A phenylalanine, the only one in the target sequence, sits near one end of a largely helical site lined with leucines, threonines and polar side chains. The target is a TolC family protein from an Acidobacteriota bacterium, possibly a single domain of it, and the binder was an 85-residue helical miniprotein. All structures and changes in binding described here were predicted by computer, and none was measured.

Target sequence: MDVRNAAQAVDTAQKRVVASRLARESAEQQLAGEQKLYEVGRSTTFLLLQRQNELTAARTNELQAQTDYNKALADLQRATGSTLRVNSVTVENPNKP

Starting binder: SIPEMIRALKKLPAAQTALLKAAKDPDVTNDEVEAAKDEVVEQLEKAAKVMEDNGQDDTADSLREQAKITKKINVKEDREAAKES

Here is the predicted structure of the unmutated complex.
């Protein structure tokens, strides 16, 4: 993967992390609101469980986005052929292919 | 490990959907719905432990909060209330 393609992949992955975080935060707010309604008898078991399922899906998507971002960073570091100090990823030698 | 974390989270929708379907089915007993609820709680707590072990403390805390919310659902009372409506 050349450097330009790797850099664009990092940018795309970063945008997905931001979007997925916002979606997860929204799902958390919806669950919190639904729980309050449930406690006062104004919601249902179905709606509460549906909000929980939606939060779980958003959380899984967010973790995937974060993982893809870290992978894209590692790919960029490998494509540049340089050794970088990174908080979460060990830099490897460039592949010879 | 990251694959371990993703695998733990991906098990949750099936358990949560199974509970949703069981709670709505009049042929499913309250004991069976309660067992499905216990399964959701167990899977949420297992996922939280996996996240904690991998340094994802905020996610682990959130998953444990979901487990607490699920535990507080009164299956029998809610299904009886639905029949009144």
């Amino acid at each position: 993967m050349d450097v330009r393609n790797a850099a664009q992949a990092v940018d795309t992955a970063q945008k997905r992390v931001v979007a997925s975080r916002l979606a997860r935060e929204s799902a958390e707010q919806q669950l919190a609101g639904e729980q309050k309604l449930y406690e006062v008898g104004r919601s249902t078991t179905f709606l509460l469980l549906q909000r929980q399922n939606e939060l779980t899906a958003a959380r899984t998507n967010e973790l995937q986005a974060q993982t893809d971002y870290n992978k894209a960073l590692a790919d960029l570091q490998r494509a540049t052929g340089s050794t970088l100090r990174v908080n979460s990823v060990t830099v490897e030698n460039p592949n010879k292919p | 490990s990251i694959p371990e974390m993703i695998r733990a989270l991906k098990k949750l929708p099936a358990a949560q959907t199974a509970l949703l379907k069981a709670a709505k089915d009049p042929d499913v007993t309250n004991d069976e719905v309660e067992a499905a609820k216990d399964e959701v709680v167990e899977q949420l707590e297992k996922a939280a432990k996996v996240m904690e072990d991998n340094g994802q403390d905020d996610t682990a805390d959130s998953l444990r909060e979901q487990a607490k919310i699920t535990k507080k659902i009164n299956v029998k009372e809610d299904r009886e209330a639905a029949k009144e409506s």

The binder's first helix ran along the target from T67 to F46, its third helix faced target R59, Q52 and L31, and its fourth reached target Y38 and T45. Each mutant was made from, and compared with, the best design so far, called the working design.

## Mutant 1: position 12

The first substitution was L to K at position 12, where the leucine rested against target T56. The modelled interaction got much weaker, and the leucine stayed. The lysine hydrogen-bonded to target T56 and the backbone of Q52, while binder Q16 lost its own bond to T56. Probably the new bonds could not repay the cost of partly burying a charge.

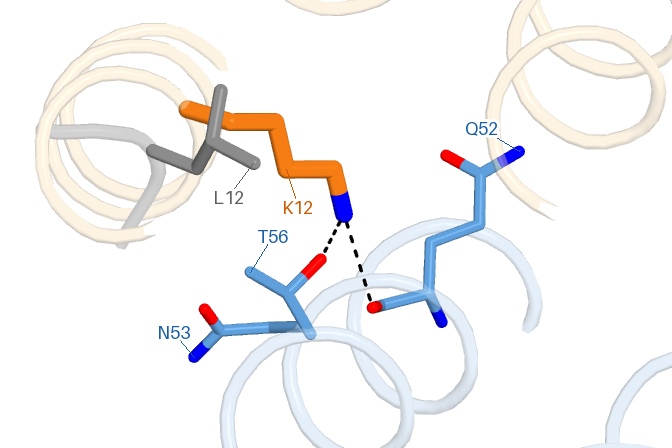
L to K at position 12 beside target Q52, N53 and T56, with the old side chain gray, the new one orange and target residues blue. In every panel, a dashed line is a polar contact in that particular model; only those that persist from model to model count as bonds in the text.

## Mutant 2: position 20

L to V at position 20 shortened a side chain lying against target F46 and L49. The mutant ranked about level with the working design and was not kept. Valine still reached both partners, which suggests that a smaller hydrophobic residue could cover this patch.

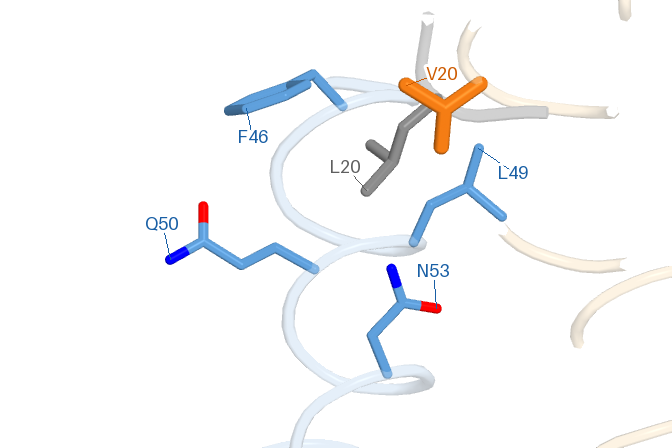
L to V at position 20, with target F46, L49, Q50 and N53.

## Mutant 3: position 78

In the fourth helix, D to T at position 78 replaced an aspartate that touched and hydrogen-bonded to target Y38 and T45. This was expected to hurt binding, so it was dropped. Threonine kept only a contact with T45, and binder I73 lost target L48. It seems to have given up both hydrogen bonds while offering little in exchange.

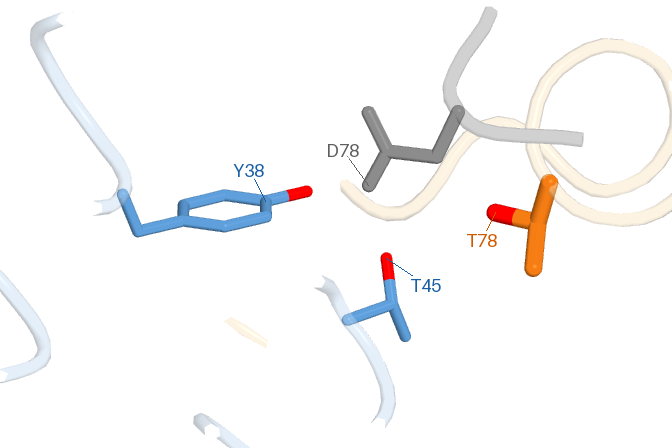
D to T at position 78, with target Y38 and T45.

## Mutant 4: position 44

Next came L to Y at position 44, a second-helix residue with no consistent target contact. The mutant ranked higher and became the working design. The tyrosine hydrogen-bonded to target T56, although binder K24 lost touch with target F46. Its length and hydroxyl probably let a helix set back from the interface reach the polar middle of the site.

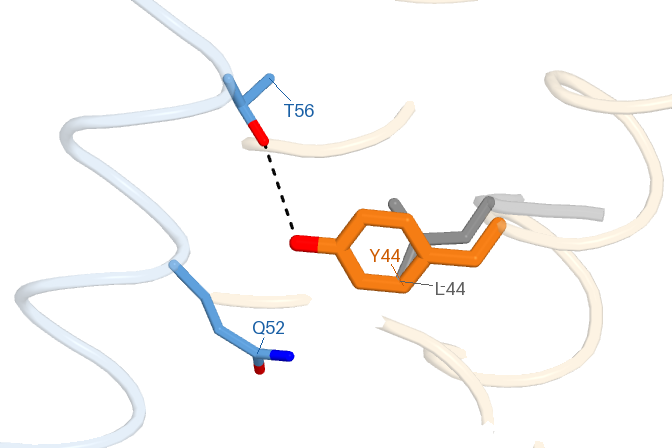
L to Y at position 44, with target Q52 and T56.

## Mutant 5: positions 6, 63 and 69

Three substitutions came together: I to D at position 6, L to K at position 63 and I to V at position 69. Binder I6 had touched target L63 and Q64, binder L63 had lain against target R59, and binder I69 had met target L31, Q35 and L48. The combination was expected to be a weaker binder and was set aside.

The aspartate only grazed target T60, the lysine hydrogen-bonded to target T56, and the valine no longer reached target L31. Lost hydrophobic packing is a plausible cause, though no single substitution can be blamed.

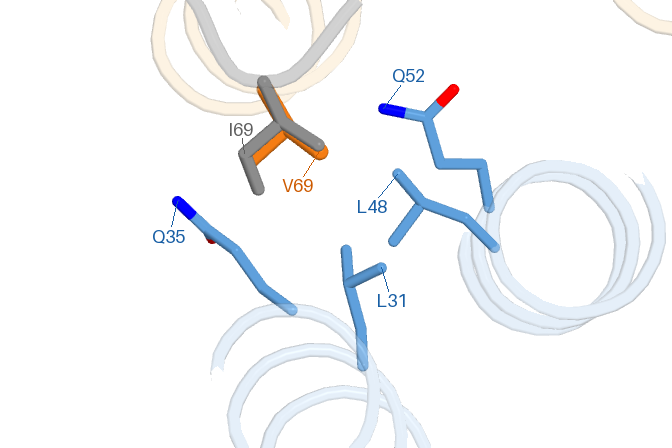
I to V at position 69, with target L31, Q35, L48 and Q52.

## Mutant 6: position 78

D to L at position 78 removed the aspartate's hydrogen bonds to target Y38 and T45. Predicted binding hardly moved, and the aspartate was retained. Leucine settled against target T45 and L49, and binder E77 picked up a bond to Y38, but binder L19, L20 and I73 each lost a hydrophobic contact. Gains and losses apparently cancelled.

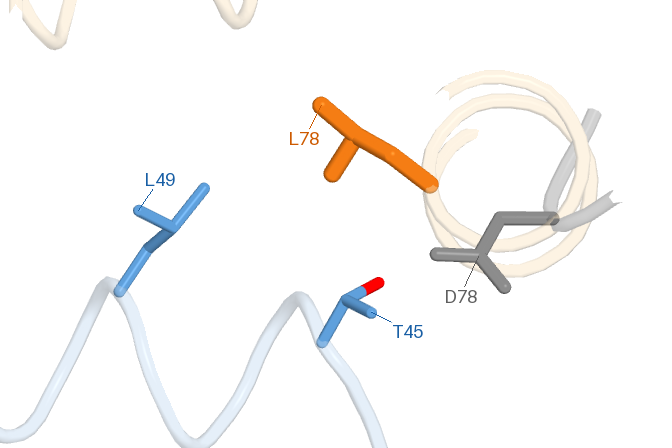
D to L at position 78, with target T45 and L49 and the old binder laid onto the new pose.

## Mutant 7: positions 3, 62 and 78

This mutant combined P to R at position 3, S to D at position 62 and D to L at position 78. The proline had no regular partner, the serine hydrogen-bonded to target E28 and R59, and the aspartate bonded to target Y38 and T45. The modelled interaction got stronger, and all three were carried forward.

Binder D62 formed a salt bridge with target R59, binder L78 lay across target T45, F46 and L49, and binder R3 made no lasting contact. The salt bridge is an attractive explanation, since the leucine alone had made little difference, but the three may have acted together.

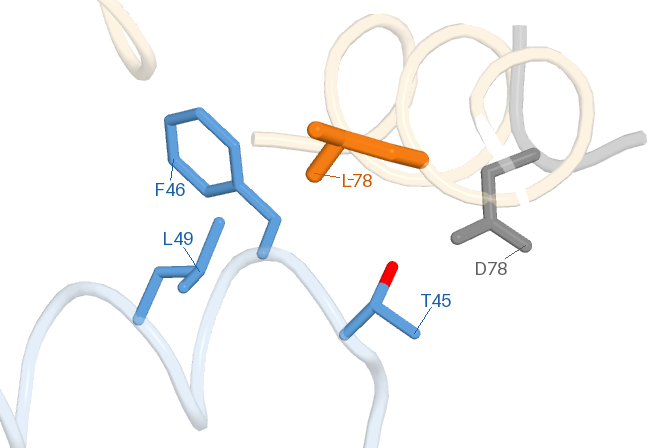
D to L at position 78, with target T45, F46 and L49 and the old binder laid onto the new pose.

## Mutant 8: position 16

Q to S at position 16 trimmed a glutamine that leaned on target N53 and hydrogen-bonded to target T56. The mutant ranked lower, so glutamine remained. Serine scarcely reached N53 and made no bond to T56, and binder D62 ended up near the like charge of target E28. In this pose, the shorter side chain probably had too little contact to replace what was lost.

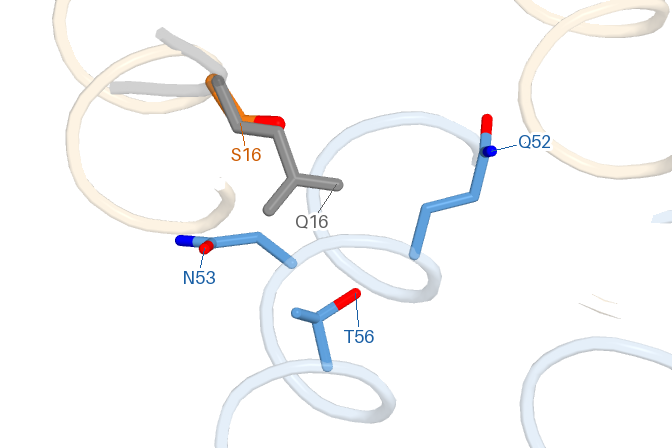
Q to S at position 16, with target Q52, N53 and T56.

## Mutant 9: position 78

L to F at position 78 put an aromatic ring where leucine touched target T45, F46 and L49. The substitution was expected to hurt and was not adopted. Phenylalanine kept all three partners, but binder I73 lost target L49, and binder E77 lost target Y38 and T45. The bulkier ring may have crowded its neighbours off the surface.

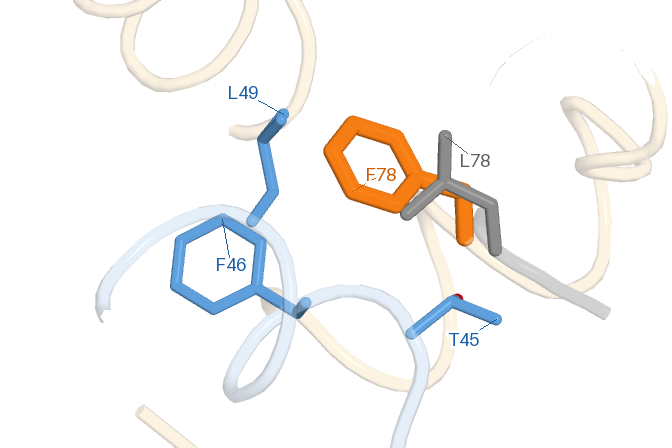
L to F at position 78, with target T45, F46 and L49.

## Mutant 10: position 24

With K to H at position 24, the residue in question was a lysine lying against target F46. The result was expected to be a much weaker binder, and the lysine stayed. Histidine still touched F46, while binder L20, Q66 and E77 lost contacts with target Q50, Q52 and T45, respectively. A short, rigid ring may fit here less well than a flexible chain, but the contacts do not explain so large a drop.

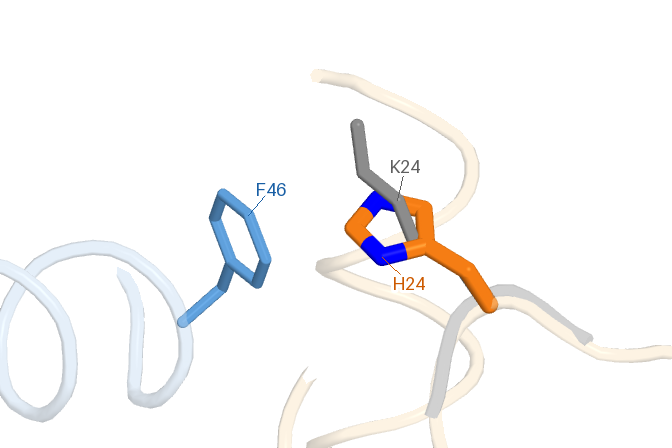
K to H at position 24, with target F46.

## Mutant 11: position 36

A to L at position 36 enlarged a second-helix residue that had no stable contact with the target. This was expected to help, and it entered the working design. The leucine made no such contact either, but binder P13, Q16 and L20 gained contacts with target A57, T56 and N53, respectively, while binder K10 lost target T60. The effect was presumably indirect, perhaps through packing within the binder that adjusted its first helix.

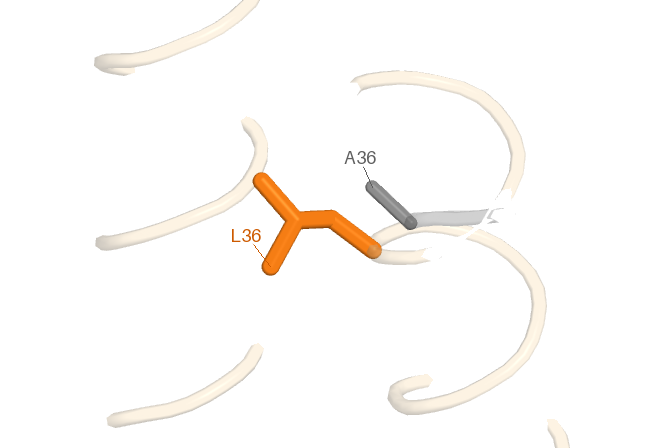
A to L at position 36, with no target residue close enough to be drawn.

## Mutant 12: position 13

P to F at position 13 replaced a first-helix proline that touched target T56 and A57. The mutant ranked higher and took over as the working design. The ring kept both partners and added target N53, while binder L9 and K10 gained contact with target T60. Small target side chains such as A57 likely leave room for an aromatic ring, and removing a proline may also have steadied the helix.

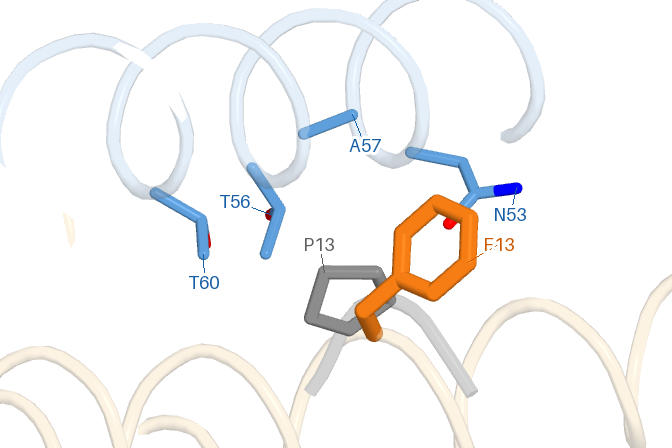
P to F at position 13, with target N53, T56, A57 and T60.

## Mutant 13: position 16

Q to S at position 16 was tried on this newer background, where the glutamine still touched target N53 and bonded to target T56. The modelled interaction was essentially unchanged, and the substitution was not kept. This time serine both touched and hydrogen-bonded to N53, which may have offset the lost bond. The cost of shortening this residue seems to depend on its surroundings.

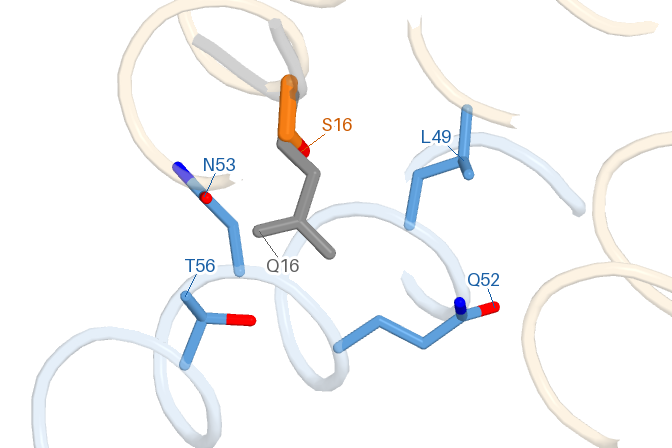
Q to S at position 16, with target L49, Q52, N53 and T56.

## Mutant 14: positions 9, 13 and 78

Here L to F at position 9 accompanied F to Y at position 13 and L to I at position 78. Binder L9 had touched target T56, R59 and T60; binder F13, target N53, T56 and A57; and binder L78, target T45, F46 and L49. The mutant ranked about the same, leaving the working design in place.

The new phenylalanine added target L63, the tyrosine kept the same partners, and the isoleucine held only L49, with binder A23 and A81 now meeting F46. Opposing effects could have been hidden in the total.

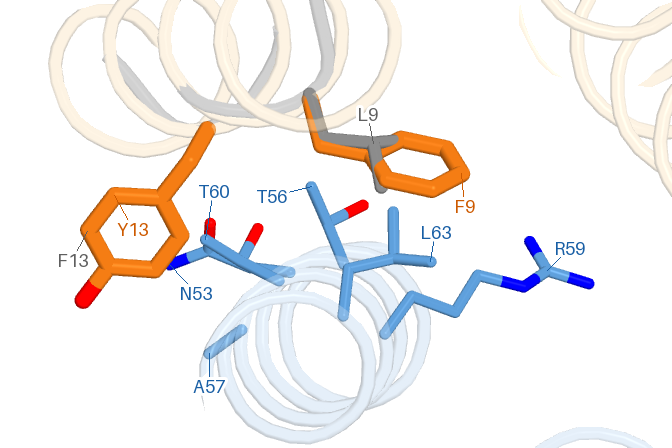
L to F at position 9 and F to Y at position 13, with target N53, T56, A57, R59, T60 and L63.

## Mutant 15: position 24

K to M at position 24 removed the charge from the side chain resting on target F46. It was expected neither to help nor to hurt, and lysine was retained. Methionine touched F46 as well, and no other contacts changed. Taken with the histidine result, this suggests that a long, flexible chain mattered more than positive charge.

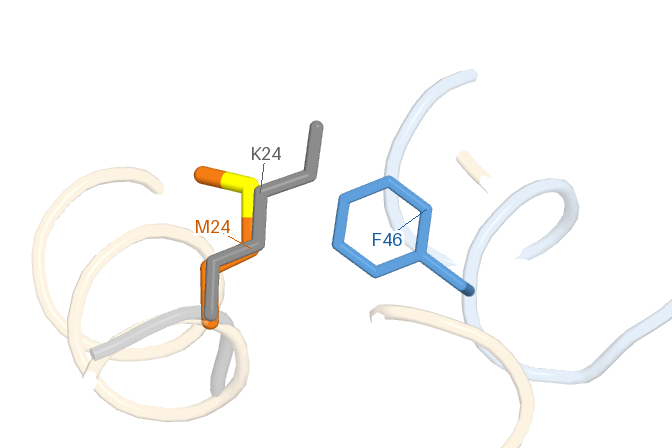
K to M at position 24, with target F46.

## Mutant 16: position 3

R to M at position 3 changed an arginine that had no persistent target partner. The ranking stayed about where it was, as did the working design. Methionine merely brushed target T67, so this position probably lay too far out to contribute much directly.

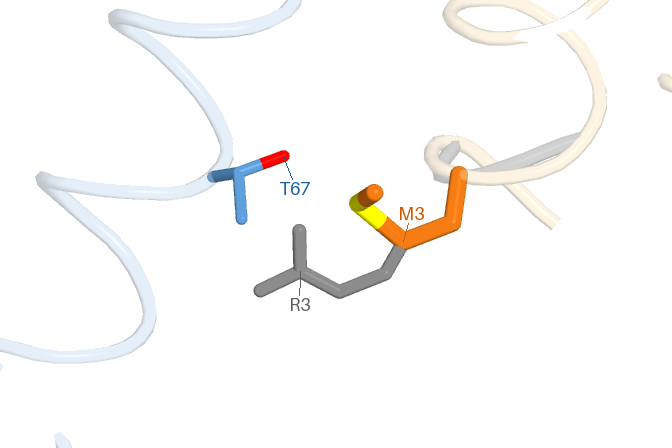
R to M at position 3, with target T67.

## What the predictions favor

The best design overall was mutant 12, which ranked far higher than the start and had a confidently predicted interface. It carried R3, F13, L36, Y44, D62 and L78.

Final binder: SIREMIRALKKLFAAQTALLKAAKDPDVTNDEVEALKDEVVEQYEKAAKVMEDNGQDDTADDLREQAKITKKINVKELREAAKES

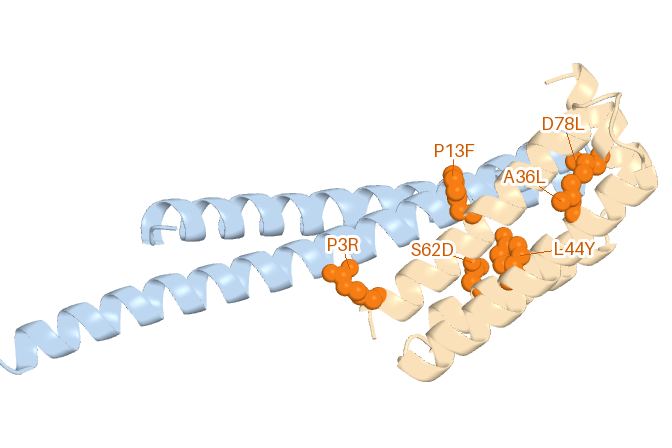
The final complex, with the target pale blue, the binder pale orange and side chains that differ from the start as orange spheres.

The predictions favor a largely hydrophobic face on the first helix: binder I2, M5 and I6 around target L63, and binder L9, L12 and F13 along the stretch from target N53 to T60, with an aromatic ring at position 13. Around target F46 and L49, they favor leucine or valine at binder position 20, a long, flexible chain at 24 and, in the final setting, leucine at 78.

Between these patches, the preferred design supplied polar partners. Binder Q16 and T17 bonded to target T56 and N53; binder Y44, Q66 and T70 all bonded to target Q52; and binder D62 paired with target R59, though its benefit was never isolated. Leucine at binder position 36 was favored even without a direct contact.

The predictions argue most strongly against lysine at binder position 12 and histidine at 24. They also disfavor threonine or phenylalanine at 78, and charging positions 6 and 63 while shortening 69. Serine at 16 was at best neutral.